# A nanobody against a Blautia Hpt domain, swap by swap

A lone tyrosine lay amid the glutamates and hydrophobic side chains of the helical site on this target, an Hpt domain-containing protein from Blautia. All structures and outcomes here were predicted, and none came from binding measurements.

Target sequence: MNLAECYGEMGADYQGTMQRLCSEKLIERIVLKFLEDPSFGQLQEGLEMHNHQQAFQAAHTLKGISQNLGFTKLGEASAELTDSLRKALDSTAYVQFEQVKSEYTTAIRTIEKYREGK

Starting nanobody: QVQLQESGGGLVQPGGSLRLSCAASGRIPINYKLGWFRQAPGKGREFVASIRLLTGFTDYTDSVKGRFTISRDNAKNTMYLQMNNLKPEDTATYYCARRKLGGRGFSEEDYDHWGQGTQVTVSS

Predicted structure:
């Protein structure tokens, strides 16, 4: 599986990401680095500990990283959660977190499959 | 603060099977990996297997592929190592460990929390 196929399997925007970053080698490097990004773990921790500020900051960071990488689905889920957390930490945020977790899981699994097949 | 506790070690004949457990107390972020290392007398710790809790994605050292299976039960906060067709060369103290973010996870320096170990002895 090549990098474009990895993006296709995730429903991510490879063409847009290539236009912004202009280097497949750079895109590959930051995609693989995403496997080790702490933002999702920090988001989950913040929500579990009812730490509104930590949850908001982590969701905002995950949104930015996802948008930069062209991870459209994860970026959209993270943006909705970020918008809710900007207002309050309530039951809406916990529901929206499940969609973020679903999209994050898909992204991680697909990237792991890409790395194994290289 | 996380603590890891191994269990399930013992004495078994060549060709036999054992199942090791690693129970975690405390919080482990779901995107982390847990792994198994082993240490034979007079040798360093060597990587055996790892699993990412979120996805179930696994890695194995070559000498155990096809014989050992790592798994996890996130609801029980527990990781397992099913060891089949055991050989005398598998004799070691087995440690479970939590992987730090970063690194490739094959070196003990990539892990920041360790259990106390459980002895596996494969002997006639």
């Amino acid at each position: 599986m090549n990098l474009a196929e990895c993006y296709g399997e995730m429903g991510a925007d490879y063409q847009g990401t290539m236009q912004r970053l202009c280097s497949e080698k750079l895109i590959e490097r930051i995609v693989l680095k995403f496997l080790e990004d702490p933002s999702f773990g920090q988001l989950q921790e913040g929500l579990e500990m009812h730490n509104h500020q930590q949850a908001f900051q982590a969701a905002h960071t995950l949104k930015g990283i996802s948008q930069n990488l062209g991870f459209t689905k994860l970026g959209e889920a993270s943006a909705e959660l970020t918008d809710s957390l900007r207002k309050a930490l309530d039951s809406t945020a916990y529901v929206q977190f499940e969609q973020v977790k679903s999209e994050y899981t898909t992204a991680i699994r697909t990237i792991e499959k890409y790395r194994e097949g290289k | 603060q996380v603590q890891l506790q191994e269990s399930g070690g013992g004495l078994v004949q060549p060709g036999g099977s054992l199942r090791l457990s690693c129970a975690a107390s405390g919080r482990i972020p779901i995107n982390y990996k847990l792994g198994w290392f082993r240490q034979a007398p007079g040798k360093g710790r060597e990587f055996v297997a790892s699993i990412r809790l979120l996805t179930g994605f696994t890695d194995y050292t070559d000498s155990v592929k096809g014989r050992f299976t790592i798994s996890r039960d996130n609801a029980k906060n527990t990781m397992y190592l099913q060891m089949n067709n055991l050989k005398p060369e598998d004799t070691a103290t087995y440690y479970c460990a939590r992987r730090k973010l970063g690194g490739r996870g094959f070196s003990e320096e990539d892990y920041d929390h360790w259990g106390q170990g459980t002895q596996v002895t494969v002997s006639s």

Numbering ran sequentially along each chain, without an antibody scheme. Every swap was in the binder, and each mutant was compared with the baseline, the best design up to that point.

## 1. Position 33

The first mutant swapped K to G at position 33 in CDR1, where the lysine lay near the target's R115. It ranked higher and became the baseline. G33 made no lasting contact, while the binder's G102 gained backbone hydrogen bonds with target L35 and R115. Relief of charge repulsion may have helped, although the binder's R104 now approached R115.

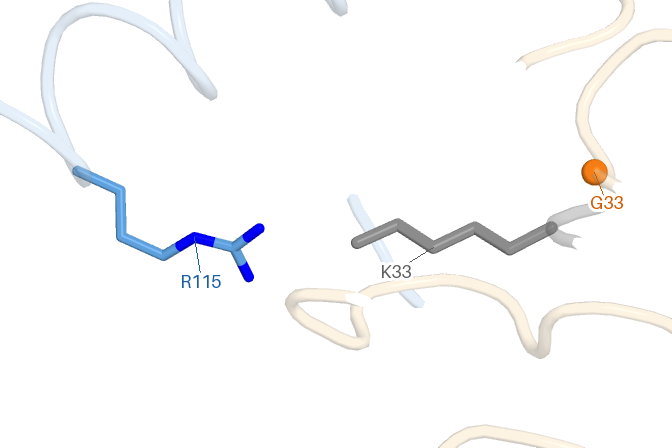
K to G at position 33 beside R115, with the old side chain gray, the new residue orange and the target blue. Dashes in these pictures mark polar contacts in a single prediction; the text counts only contacts that most of the models share.

## 2. Position 52

In CDR2, R to I at position 52 replaced an arginine that formed a salt bridge with target E112. The swap was predicted to be harmful and was dropped. Isoleucine found no stable partner, and the binder's D59 came near target E116. This acidic patch probably favored a positive charge.

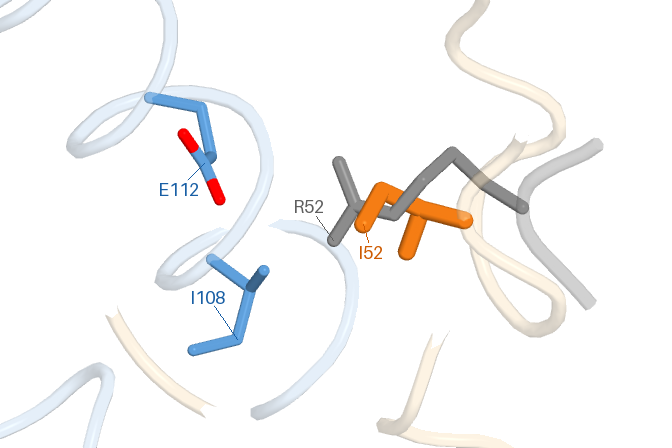
R to I at position 52, with target I108 and E112.

## 3. Position 104

The binder's R104, in CDR3, rested against the target's R115 despite their shared charge. With R to Y at position 104, the design was predicted to bind far worse. The tyrosine still touched R115, and the binder's R52 now lay near that arginine too. Repulsion may simply have moved, though that hardly explained so large a loss.

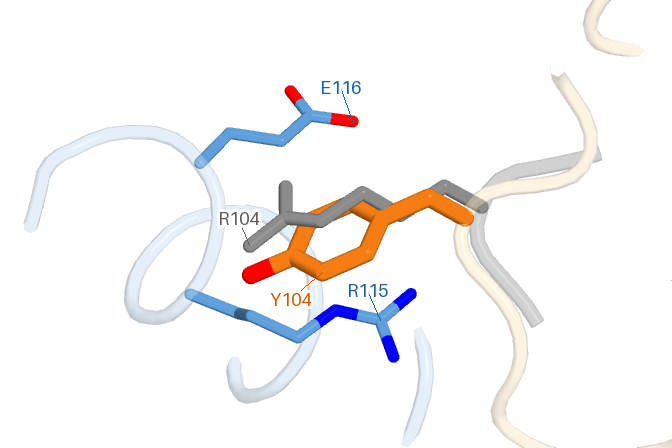
R to Y at position 104, with target R115 and E116.

## 4. Positions 30 and 31

This mutant combined I to H at position 30 with N to R at position 31. I30 had contacted target Q44 through packing and a backbone hydrogen bond, while N31 had touched F40 and hydrogen-bonded to the target's Y104. It ranked far lower. No reliable binding arrangement emerged, and neither swap could be blamed alone.

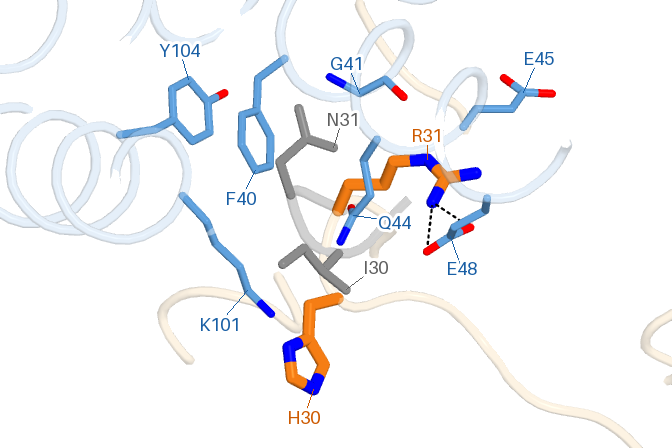
I to H at position 30 and N to R at position 31, with target residues including F40, Q44 and Y104.

## 5. Positions 27 and 30

R to L at position 27 came with I to L at position 30. The arginine had formed a salt bridge with target E48, and the isoleucine had sat against Q44. Together they were predicted to stabilize the complex greatly, and both entered the baseline.

L27 lay against E45 and E48, and L30 kept the Q44 contacts. The binder's L54 reached target K101, while N31 lost its hydrogen bond to Y104. Glutamate has a nonpolar stem, so packing there may have outweighed an exposed salt bridge, but the credit belonged to the pair.

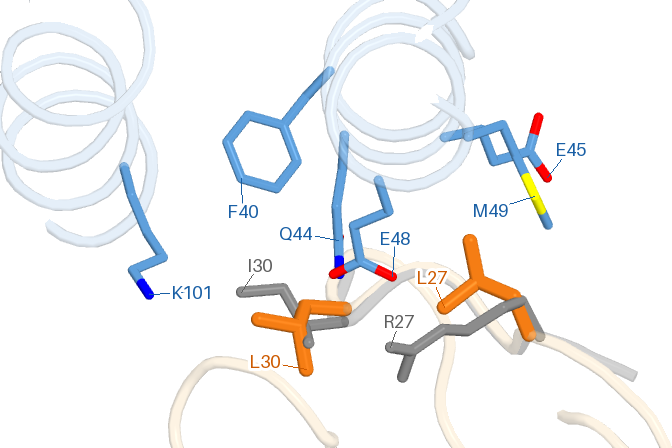
R to L at position 27 and I to L at position 30, with target residues including Q44, E45 and E48.

## 6. Position 103

G to I at position 103 altered a CDR3 glycine that only grazed target R115. The mutant ranked lower. I103 held no contact, and the binder's R99 and R104 drew away from R115. Less repulsion did not explain a loss; perhaps the loop needed glycine's flexibility.

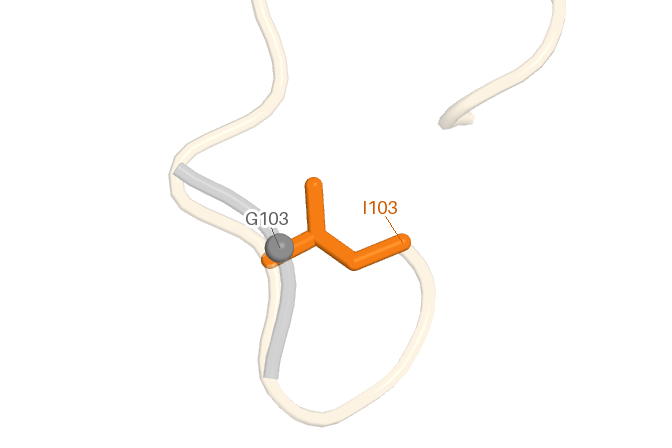
G to I at position 103, with no target residue close enough to draw.

## 7. Positions 31 and 101

Here N to Y at position 31 accompanied L to I at position 101. N31 had nestled against target F40 and Y104, and L101 against E36 and P38. The predicted effect was severely harmful, and the complex could not be modelled with confidence. A bulky ring or altered branching could have spoiled the fit.

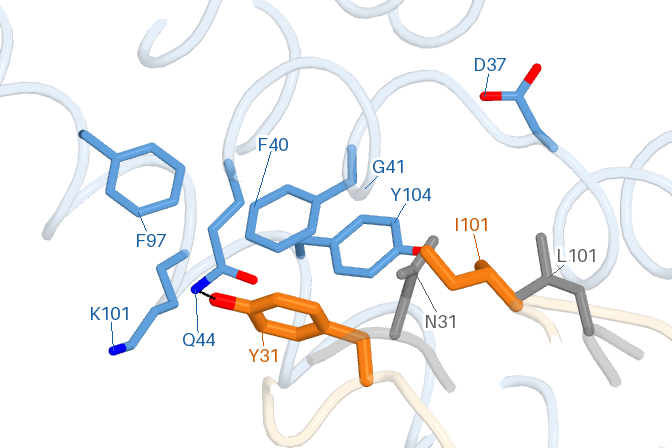
N to Y at position 31 and L to I at position 101, with target residues including D37, F40 and Y104.

## 8. Positions 29 and 31

P to R at position 29 and N to I at position 31 changed the residues lying on target G41 and on F40 and Y104, respectively. Binding was predicted to be much worse. With no trustworthy placement of the nanobody, the loss of proline's rigidity could not be separated from the loss of asparagine.

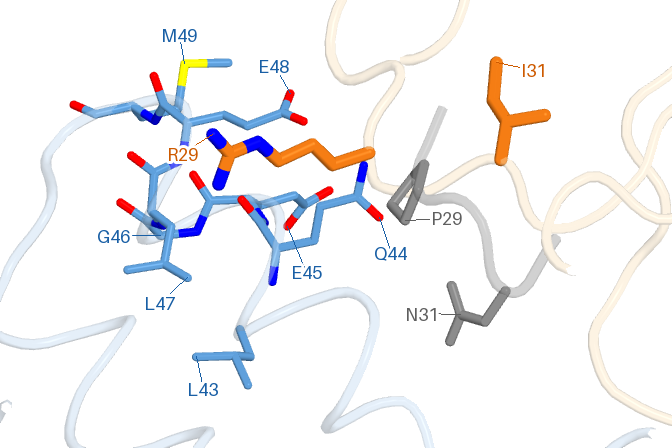
P to R at position 29 and N to I at position 31, laid onto the earlier design's pose, with target residues including Q44, E45 and E48.

## 9. Position 31

On its own, N to G at position 31 removed the side chain that met target F40 and Y104. It was predicted to destabilize the complex substantially. The nanobody shifted, and G31 made a backbone hydrogen bond to Q44. Despite new bonds elsewhere, binder L27, P29 and L30 lost their packing on E45, G41 and Q44, suggesting that asparagine helped seat CDR1.

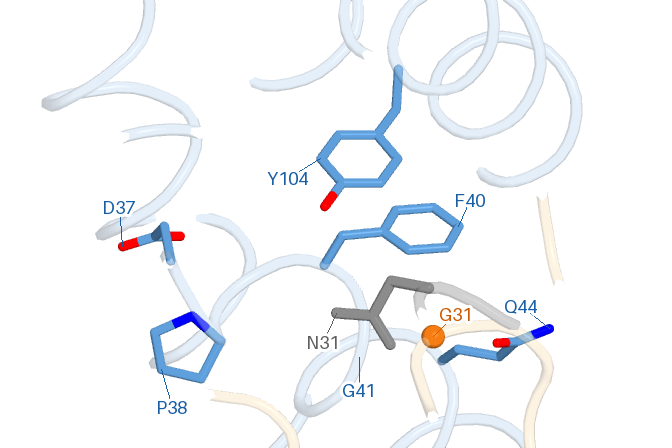
N to G at position 31, with target residues including F40, Q44 and Y104.

## 10. Position 31

N to H at position 31 put a polar ring in place of the asparagine beside target F40 and Y104. This mutant ranked far below the baseline. H31 touched both residues and G41, but the binder's L101 left P38. Since smaller and larger replacements both fared poorly, asparagine's particular size and polarity probably mattered.

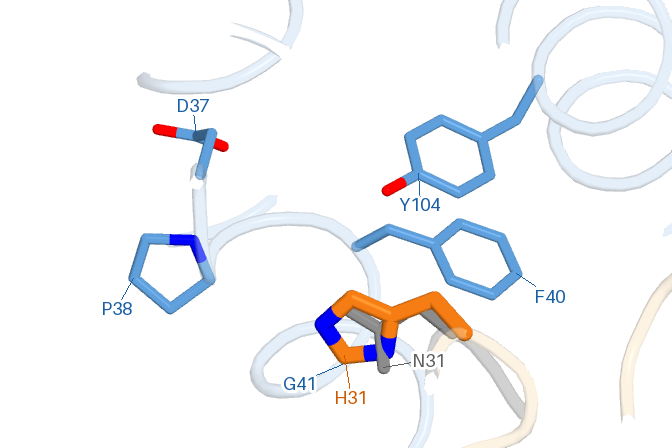
N to H at position 31, with target residues including F40, G41 and Y104.

## 11. Positions 57 and 101

F to Q at position 57 was paired with L to W at position 101. F57 had leaned on target R109, and L101 on E36 and P38. The pair was predicted to be very harmful. W101 kept that packing and bonded to the E36 backbone, whereas Q57 only brushed E112 and E116. Losing the phenyl ring or accommodating tryptophan could have been costly.

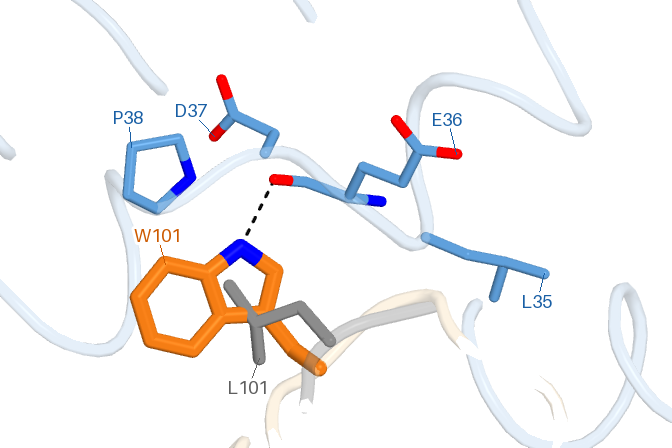
L to W at position 101, with target L35, E36, D37 and P38.

## 12. Positions 27 and 111

This mutant carried L to R at position 27 and Y to F at position 111. L27 had covered target E45 and E48, while Y111 had no persistent target contact. It was predicted to bind much worse. R27 regained the E48 salt bridge without packing on E45, and F111 stayed out of contact. That fitted a preference for leucine at 27, although the second swap could have contributed.

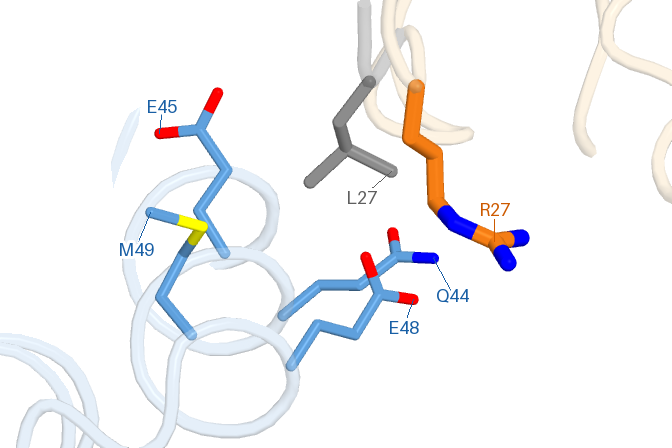
L to R at position 27, with target Q44, E45, E48 and M49.

## 13. Positions 33 and 107

G to K at position 33 and S to G at position 107 replaced residues without steady target contacts. The mutant ranked higher, and both swaps were kept.

Neither new residue held a contact, so the effect was probably indirect. The binder's N31 left F40 and hydrogen-bonded to the target's D37 backbone, while R52 and L54 gained packing on I108. The restored lysine no longer sat near R115, so its earlier cost apparently depended on context.

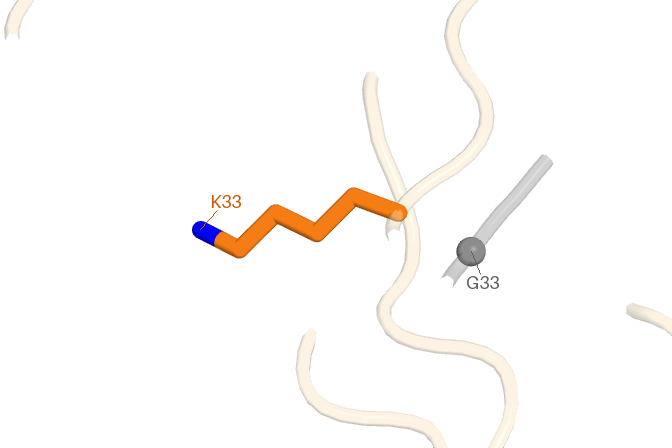
G to K at position 33, with no target residue near enough to show.

## 14. Positions 29 and 100

P to F at position 29 came with K to G at position 100. P29 had rested on target G41, and K100 had skimmed E36. A large destabilization was predicted. F29 lay on E45 instead, and G100 made no lasting contact. Binder L27, L30 and N31 lost contacts with E48, Q44 and D37, suggesting that the pair had unseated CDR1.

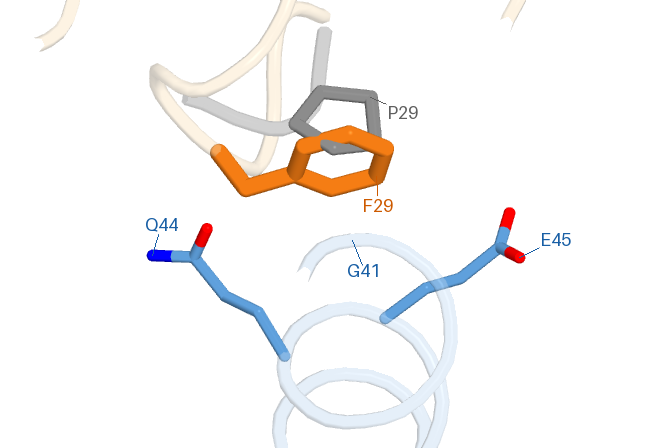
P to F at position 29, with target G41, Q44 and E45.

## 15. Positions 54 and 102

L to D at position 54 was joined by G to H at position 102. L54 had packed against target Y104, T105 and I108, and the G102 backbone had bonded to E36. The mutant ranked much lower and yielded no dependable pose. Burying a charge on a largely nonpolar patch was a plausible cause, as was crowding CDR3.

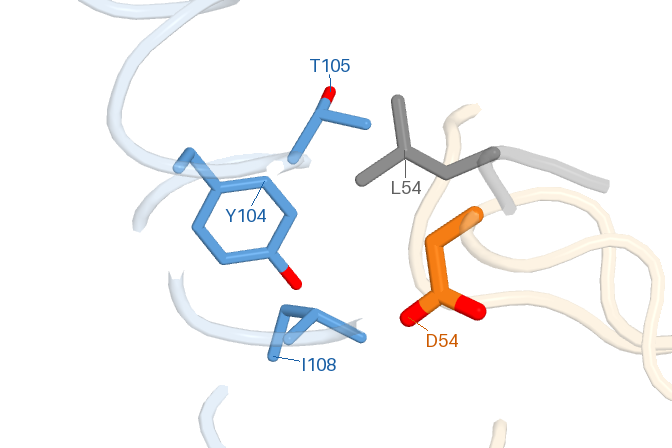
L to D at position 54, with target Y104, T105 and I108.

## 16. Positions 52 and 54

R to Y at position 52 accompanied L to M at position 54. R52 had touched target I108 and paired with E112, while L54 had covered Y104, T105 and I108. The combination was predicted to bind far worse. Y52 scarcely reached I108, M54 traded I108 for F40, and the binder's T55 lost its E112 hydrogen bond. As with isoleucine at 52, the missing salt bridge probably contributed.

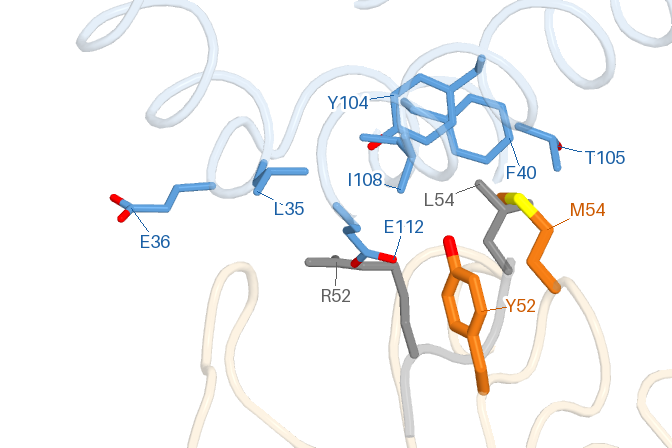
R to Y at position 52 and L to M at position 54, with target residues including F40, Y104, I108 and E112.

## What the predictions favored

Mutant 13 was the best design, ranking far above the start with a confidently modelled interface. Its net swaps were R to L at position 27, I to L at position 30 and S to G at position 107.

Final nanobody: QVQLQESGGGLVQPGGSLRLSCAASGLIPLNYKLGWFRQAPGKGREFVASIRLLTGFTDYTDSVKGRFTISRDNAKNTMYLQMNNLKPEDTATYYCARRKLGGRGFGEEDYDHWGQGTQVTVSS

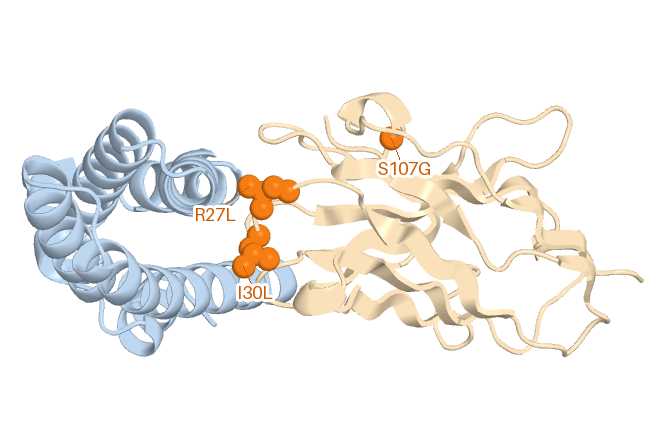
The final complex, with the target pale blue, the binder pale orange and side chains differing from the start as orange spheres.

In CDR1, the predictions favored leucines at 27 and 30 against target E45, E48 and Q44, proline at 29 over G41, and asparagine at 31 between D37 and Y104. In CDR2, they favored arginine at 52 for target E112 and leucine at 54 on Y104, T105 and I108, with T55 bonding to E112 and F57 lying on E112 and E116. In CDR3, binder R99 and the G102 backbone held target E36, and L101 covered P38. Support for several of these came only from paired swaps or modelled contacts.

The clearest swaps to avoid were those replacing the binder's N31, removing the charge at 52, or putting isoleucine at 103 or tyrosine at 104. Overall, the predictions favored close nonpolar packing, flexible glycines in CDR3, and positive charges facing target E36 and E112.